The target, an EthD domain-containing protein from Alphaproteobacteria: MPAAFFIVRATVTDPAKRAAFDAWYSREHVPDAVKSFGATRAWRYWSLTEPSLHHAMYQFPDQDALDRAMSGPHLDRLIADFNRDWPDETRTREMLVLAEEFVP

The starting nanobody, numbered sequentially along its chain: QVQLVESGGGVVQTGDSLMLSCTVSGHNFKYYSMGWFRQTPRKQREFVAAIGLGETLTIYGNSVKGRFTVSRDNAKNMVYLRMNSLKPEDTAVYFCAVELNNDFKLSPPEDYKYWGQGTQVTVSS

Here is the predicted structure of the unmutated complex.
Amino acid sequence: MPAAFFIVRATVTDPAKRAAFDAWYSREHVPDAVKSFGATRAWRYWSLTEPSLHHAMYQFPDQDALDRAMSGPHLDRLIADFNRDWPDETRTREMLVLAEEFVP
Amino acid sequence: QVQLVESGGGVVQTGDSLMLSCTVSGHNFKYYSMGWFRQTPRKQREFVAAIGLGETLTIYGNSVKGRFTVSRDNAKNMVYLRMNSLKPEDTAVYFCAVELNNDFKLSPPEDYKYWGQGTQVTVSS
């Protein structure tokens, strides 16, 4: 079964908030999300072309694991935590299934 | 292509309840955020309610909060809008819509990718 991924993109429009957002995401949100979802790996990054844009990506063993994480109570709670601490920041999301891993 | 079909509209009296349904085609319904909008002649579509991937994170427009309830059934590929305490100002064509990539915040109609044809709700005074 191919790996699956959940991506969350957050827009932090106010540059003055980005350092605090970065620290909060690293210290609190990613560790909680990884544990709560049962993700096998996670990554965070800031966009090089859109400085307001932050990405978090969570890997799952397969699509069934992703589906359980996305339909369970943890997603709603994590969204509520984000909205409580970051009420002005918007988000988009994507869900992916690995088609190919190419290793040179 | 995602197809959406609303049903359950009709003519009711002030104070009545009505439940709208939206059937969504395909195998990917459980990955969609769903919204309900309504439109009267010569007005822009108004946000009514949205529901995320889970069943408990819902957002309501101010004019319907406390009266309307959005819900979903992923096994049946359906979204519902229960409308209680209906008022004449709730008269509109109601549309369900799919939001693929956005959050559960209040989103304008332009952020929704696929739309149903709508169902008419008329509330008599």
């Amino acid at each position: 079964m191919p790996a699956a991924f959940f991506i969350v993109r957050a827009t932090v429009t106010d540059p003055a908030k980005r350092a605090a957002f970065d620290a909060w995401y690293s210290r609190e949100h990613v560790p909680d999300a990884v544990k709560s979802f049962g993700a096998t790996r996670a990554w965070r990054y800031w966009s090089l072309t859109e400085p307001s844009l932050h990405h978090a990506m969570y890997q799952f063993p397969d699509q069934d694991a992703l589906d359980r994480a996305m339909s369970g109570p943890h997603l709603d709670r994590l969204i509520a935590d984000f909205n409580r601490d970051w009420p002005d920041e918007t988000r988009t999301r994507e869900m992916l299934v690995l088609a190919e891993e190419f290793v040179p | 292509q995602v197809q959406l079909v609303e049903s359950g509209g009709g003519v009711v009296q002030t104070g009545d309840s009505l439940m709208l349904s939206c059937t969504v085609s395909g195998h990917n319904f459980k990955y969609y955020s769903m919204g309900w909008f309504r439109q009267t002649p010569r007005k822009q579509r108004e946000f009514v309610a949205a529901i995320g991937l889970g069943e408990t994170l819902t957002i309501y427009g101010n004019s319907v909060k406390g009266r309307f309830t959005v819900s979903r059934d992923n096994a049946k590929n359906m979204v519902y809008l229960r409308m209680n305490s209906l008022k004449p100002e709730d008269t509109a064509v109601y549309f369900c819509a799919v939001e693929l990539n956005n959050d559960f915040k209040l989103s304008p109609p332009e952020d929704y990718k696929y739309w149903g044809q709508g169902t008419q709700v008329t509330v008599s005074s």

The site spans a helical surface of the target, including Gln63, Asp67, Leu75, Asp76 and Ile79, and a strand running from Arg91 to Met95. Every structure and outcome here comes from computation, with nothing measured. Edited residues belong to the binder, and their partners to the target. Each variant is compared with the reference, the best design so far.

What happens with glutamate in place of Tyr31 and tyrosine in place of both Leu53 and Leu100? Tyr31, in CDR1, hydrogen-bonds to Gln63 and Asp67 and rests on Met95. Leu53, in CDR2, lies against Leu75, Arg93 and Met95, while Leu100, in CDR3, grazes Arg93. The variant is computed to be strongly unfavorable, with no reliable pose. Glutamate may repel Asp67.

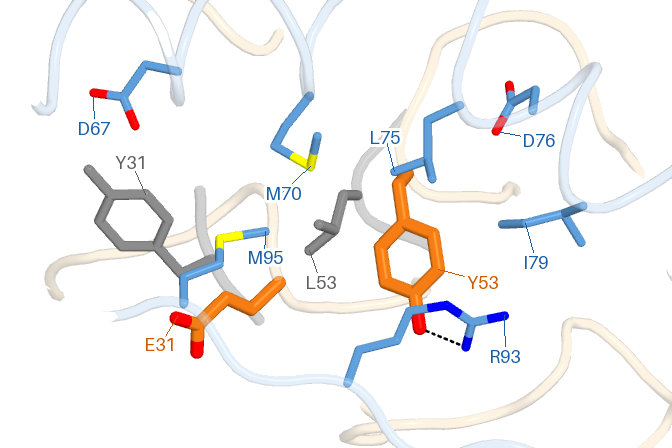
Glu31 and Tyr53 near target Asp67, Leu75 and Met95, with old side chains gray, new ones orange and target residues blue. Dashes in these pictures mark polar contacts in a single prediction; the text follows the consensus of the predictions, so the two can differ.

How about phenylalanine in place of Leu53 and valine in place of Gly54, which skims Met70 and Asp76? The computed effect is neutral, and the reference stays. Phe53 adds Phe6 and Met70 to leucine's partners, and Val54 meets Leu75. The patch seems to accept more hydrocarbon without rewarding it.

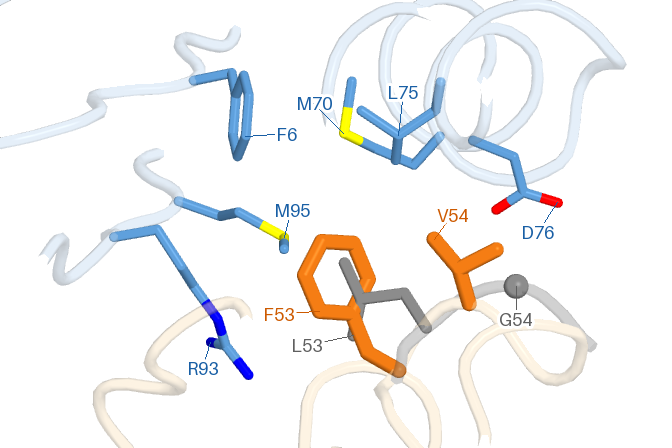
Phe53 and Val54 with target Phe6, Met70 and Leu75.

What of phenylalanine in place of Tyr31 and tyrosine in place of Phe104, which leans on Ile79? This is computed to be highly unfavorable, leaving the pose uncertain. Phe31 lacks the hydroxyl that could bond to Gln63 and Asp67, a plausible cause.

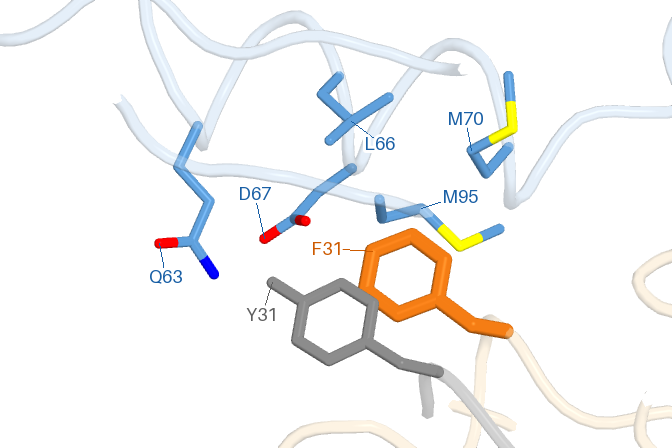
Phe31 beside target Gln63 and Asp67.

What follows from histidine in place of Tyr31, valine in place of Leu57 and tryptophan in place of Asn101? Leu57 covers Asp76 and Ile79, and Asn101 touches Thr92 and pairs its backbone with that of Arg93. The result is computed to be unfavorable. Trp101 keeps those contacts and bonds to Glu94, but His31 loses Gln63 and Val57 loses Ile79, perhaps because both are shorter.

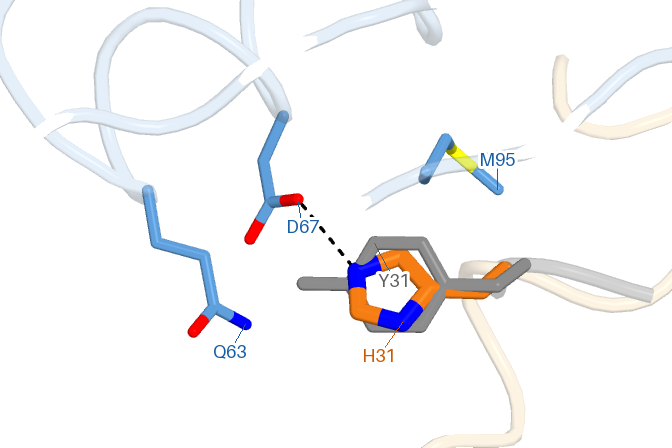
His31 with target Gln63, Asp67 and Met95.

How does the binder fare with arginine in place of Leu57 and threonine in place of Lys105? That CDR3 lysine touches Asn83 and bonds to the backbone of Pro87 and Glu89. The pair is computed to be unfavorable. Arg57 retains only Ile79, Thr105 finds no lasting partner, and the pose shifts. Binder Leu53 also leaves Leu75, which may contribute.

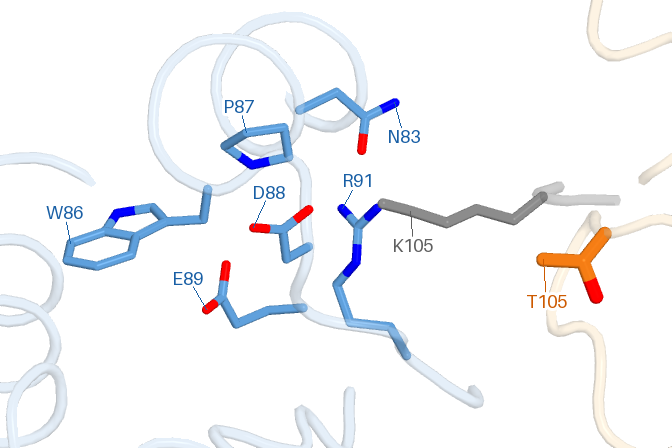
Thr105 near target Asn83, Pro87 and Glu89.

What about valine in place of Thr56, which hydrogen-bonds to Asp76, and glutamate in place of Asp103, which lies against Arg91? The change is computed to be unfavorable. Glu103 moves to Thr92, and Val56 touches Asp76 without bonding, suggesting that this carboxylate prefers a hydroxyl neighbor.

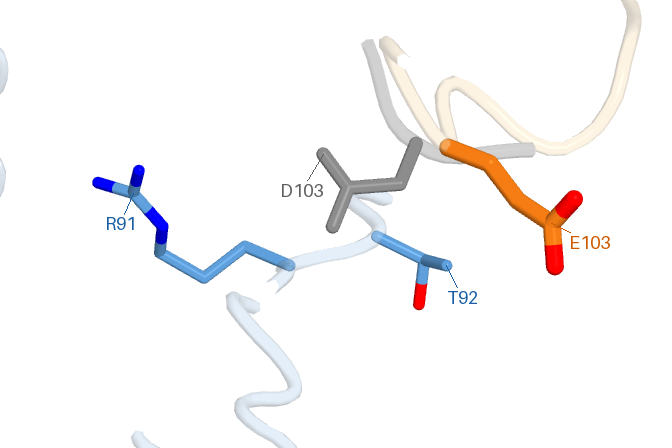
Glu103 with target Arg91 and Thr92, the old binder laid onto the new pose.

What do glutamine in place of Tyr31 and glutamate in place of Tyr32, which has no regular partner, do? They are computed to be very unfavorable, and no dependable complex emerges. Glutamine may not reproduce tyrosine's reach and packing, and Glu32 adds negative charge to the loop facing Asp67.

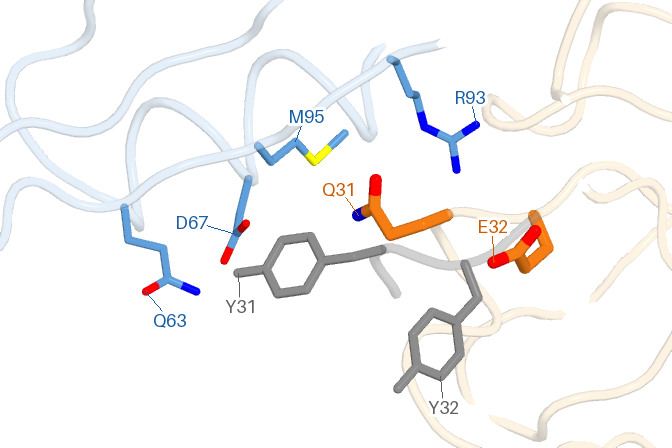
Gln31 and Glu32 near target Gln63, Asp67 and Arg93.

And arginine in place of Leu53, at the Leu75 patch, with aspartate in place of Thr56, beside Asp76? The outcome is computed to be severely unfavorable, without a credible pose. Like charges may be responsible, since Arg53 would approach Arg93 and Asp56 would face Asp76.

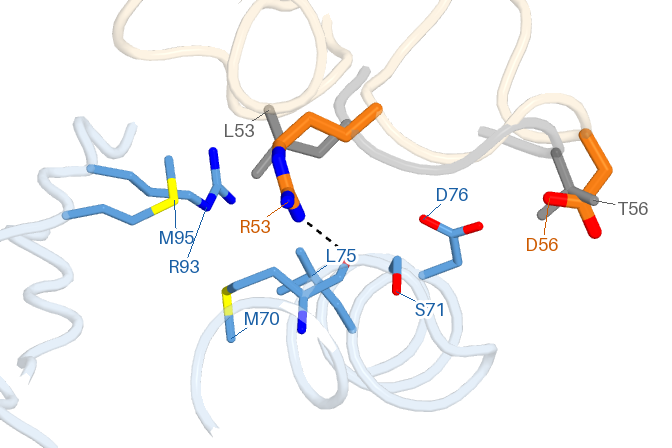
Arg53 and Asp56 near target Leu75, Asp76 and Arg93.

What comes of threonine in place of Tyr31, proline in place of Asn102 and serine in place of Asp103? Asn102 bonds through its backbone to Arg93, next to the contact Asp103 makes with Arg91. The set is computed to be strongly unfavorable, and its placement is unresolved. Threonine is probably too short, and proline lacks a backbone hydrogen to donate.

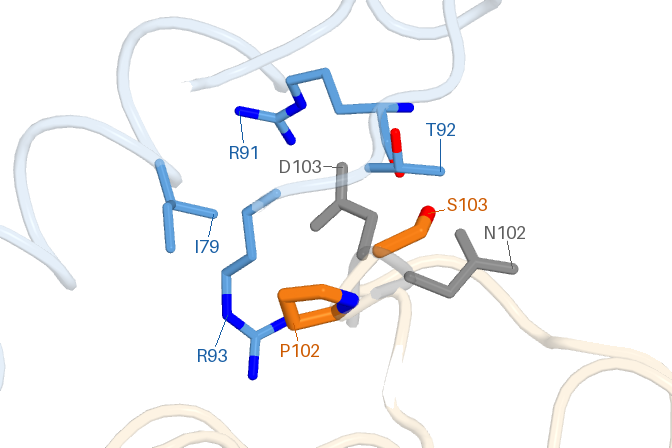
Pro102 and Ser103 near target Arg91 and Arg93, the variant laid onto the earlier pose.

How do phenylalanine in place of Asn102, asparagine in place of Asp103 and proline in place of Lys105 affect the contacts with Arg93, Arg91 and the region around Pro87? The computed outcome is essentially unchanged, so the reference stands. Phe102 preserves the backbone bond, Asn103 only brushes the strand, and Pro105 disengages. The original side chains therefore look replaceable.

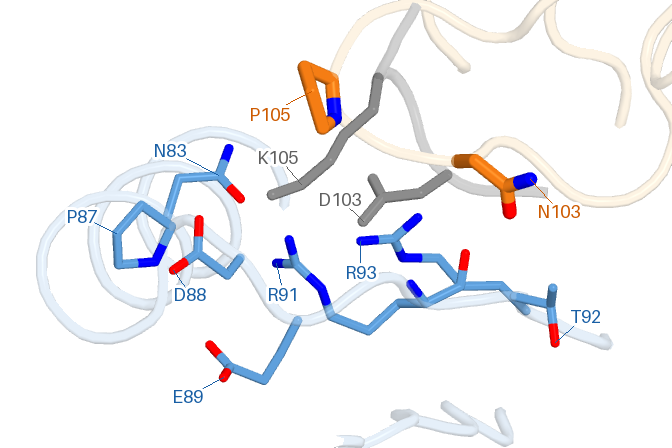
Asn103 and Pro105 near target Pro87, Glu89 and Arg91.

What results from tryptophan in place of Tyr31 and tyrosine in place of Leu53, two residues that share Met95 as a partner? This is computed to be heavily unfavorable, with no trustworthy pose. The larger side chains may crowd the site.

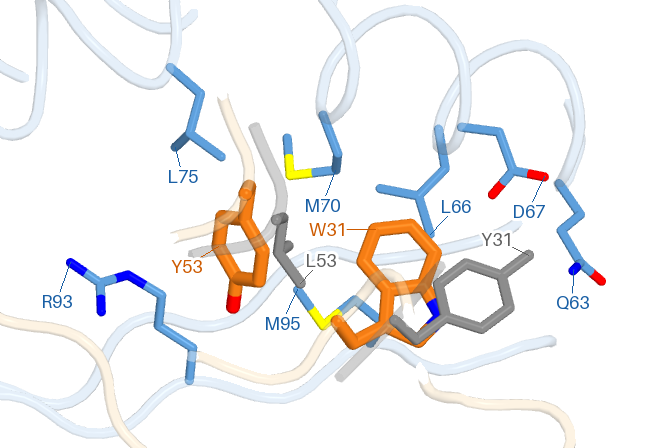
Trp31 and Tyr53 near target Asp67, Leu75 and Met95.

What if phenylalanine in place of Tyr31 comes with aspartate in place of Asn102, the partner of Arg93? The variant is computed to be very unfavorable and has no settled pose. Both Phe31 variants fare alike, which points toward the missing hydroxyl without isolating it.

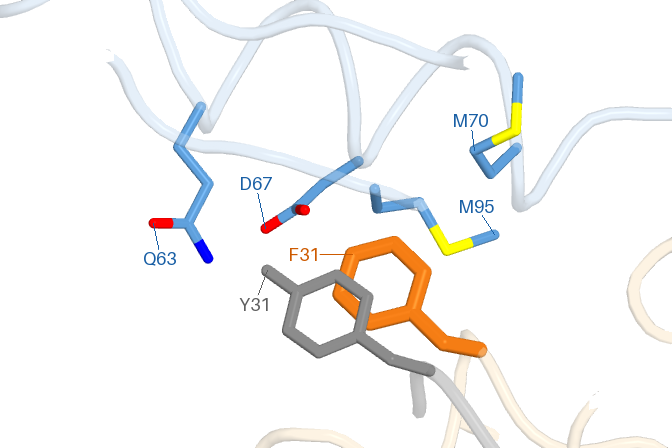
Phe31 near target Gln63, Asp67 and Met95.

What about arginine in place of both Tyr31, facing Gln63 and Asp67, and Asp103, facing Arg91? The pair is computed to be favorable and becomes the reference. Arg31 keeps Gln63 and Met95 and forms a salt bridge with Asp67, apparently supplying the needed length and hydrogen-bond donors. Arg103 touches Thr92 and bonds through its backbone to Arg93. Either edit could account for the gain.

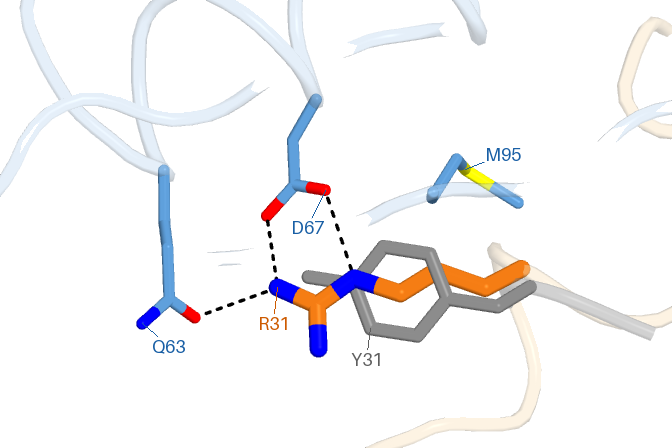
Arg31 with target Gln63, Asp67 and Met95.

How does this reference take tyrosine in place of Leu57 and valine in place of Leu100? Leu57 now bonds through its backbone to Asp76 while covering Ile79, and Leu100 grazes Arg93. The edits are computed to be unfavorable. Tyr57 keeps leucine's contacts and bonds to Asn83, and Val100 stays peripheral, so the contacts do not explain the loss.

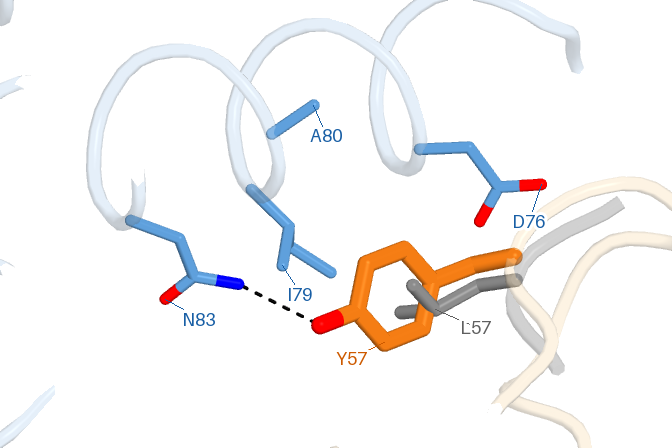
Tyr57 with target Asp76, Ile79 and Asn83.

And tyrosine in place of Leu57 with arginine in place of Gly54, which sits loosely by Met70 and Asp76? This is computed to be unfavorable. Arg54 bonds to the backbone of Ser71 and Gly72 and forms a salt bridge with Asp76. However, Tyr57 nearly detaches, binder Leu53 leaves Leu75, and binder Thr56 loses its backbone bond to Asp76. The new contacts seem to displace more useful ones.

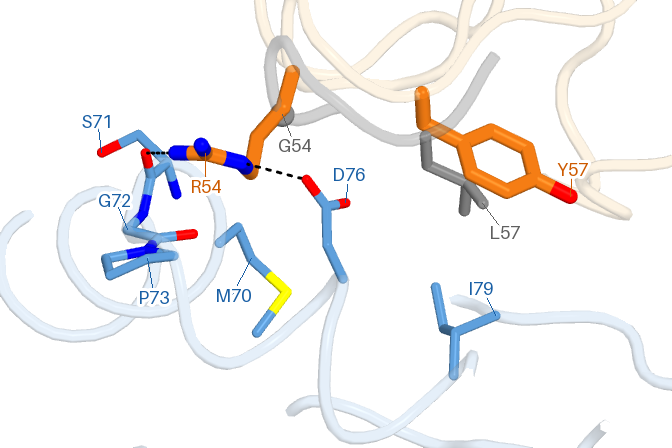
Arg54 and Tyr57 near target Ser71, Gly72 and Asp76.

What happens with tyrosine in place of Arg31, the salt-bridge partner of Asp67, and asparagine in place of Phe104, now against Ile79 and Arg93? The variant is computed to be favorable and takes over as the reference, retaining Arg103. Tyr31 recovers its original contacts, Asn104 sits at the fringe, and binder Asn102 gains a bond to the Arg93 backbone. CDR3 may fit the strand better, though neither edit is isolated.

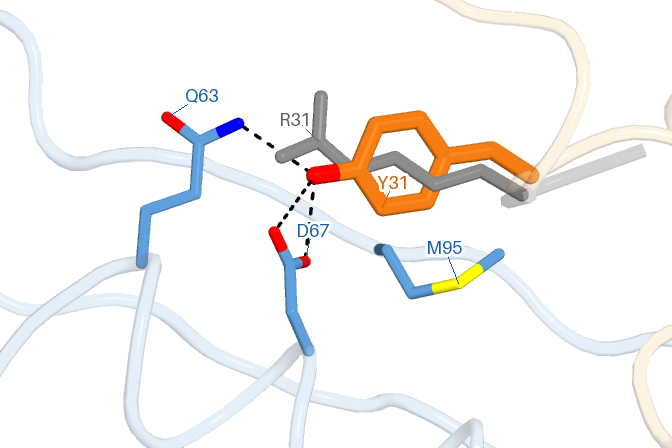
Tyr31 with target Gln63, Asp67 and Met95.

What of arginine in place of Lys30, isoleucine in place of Leu53 and arginine in place of Lys105? Lys30 forms a salt bridge with Asp67, Leu53 lies on Leu75 and Met95, and Lys105 now just reaches Thr90. Together they are computed to be favorable and are kept. Arg30 and Ile53 hold the same partners, while Arg105 settles against Thr90. These conservative edits may refine the fit.

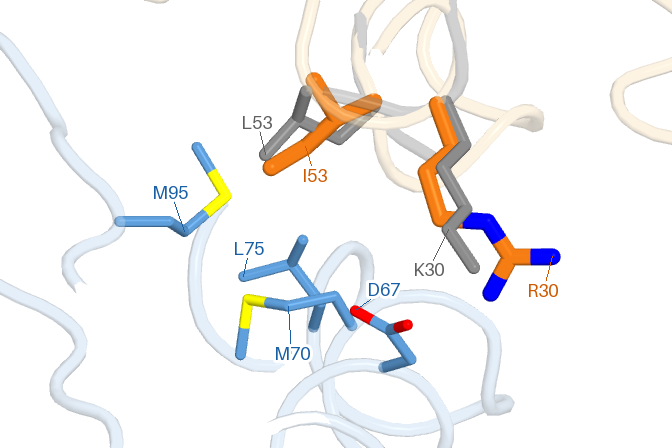
Arg30 and Ile53 with target Asp67, Leu75 and Met95.

This last variant is the best overall and is computed to be far more favorable than the start, with a confidently predicted interface. It carries Arg30, Ile53, Arg103, Asn104 and Arg105.

Its sequence: QVQLVESGGGVVQTGDSLMLSCTVSGHNFRYYSMGWFRQTPRKQREFVAAIGIGETLTIYGNSVKGRFTVSRDNAKNMVYLRMNSLKPEDTAVYFCAVELNNRNRLSPPEDYKYWGQGTQVTVSS

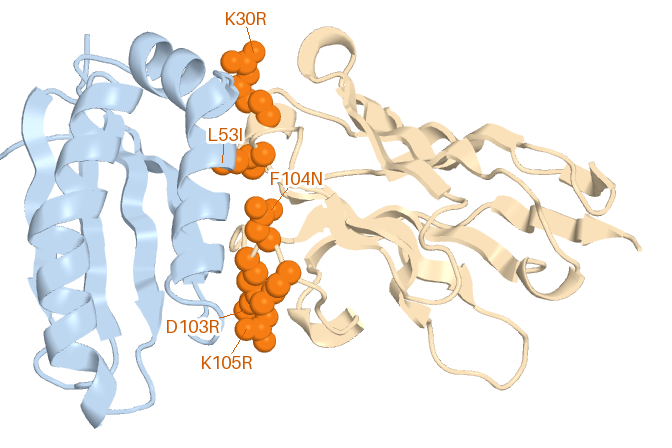
The final complex, target pale blue and binder pale orange, with side chains that differ from the start as orange spheres.

The predictions favor a positive residue at binder position 30 for target Asp67, and a long hydrogen-bond donor at 31, tyrosine or arginine, that reaches Gln63, Asp67 and Met95. In CDR2 they favor a nonpolar residue at 53 against Leu75 and Met95, threonine at 56 for Asp76, and leucine at 57 over Ile79. Binder positions 101 and 102 hold target Arg93 largely through their backbone, while 103 to 105 allow more variety.

Since edits always came in groups, the cautions are inferences. The predictions argue against acids facing Asp67 or Asp76, short or purely nonpolar residues or tryptophan at 31, tyrosine or arginine at 53, proline at 102, and added contacts that disturb the hold of CDR2 on the helical surface.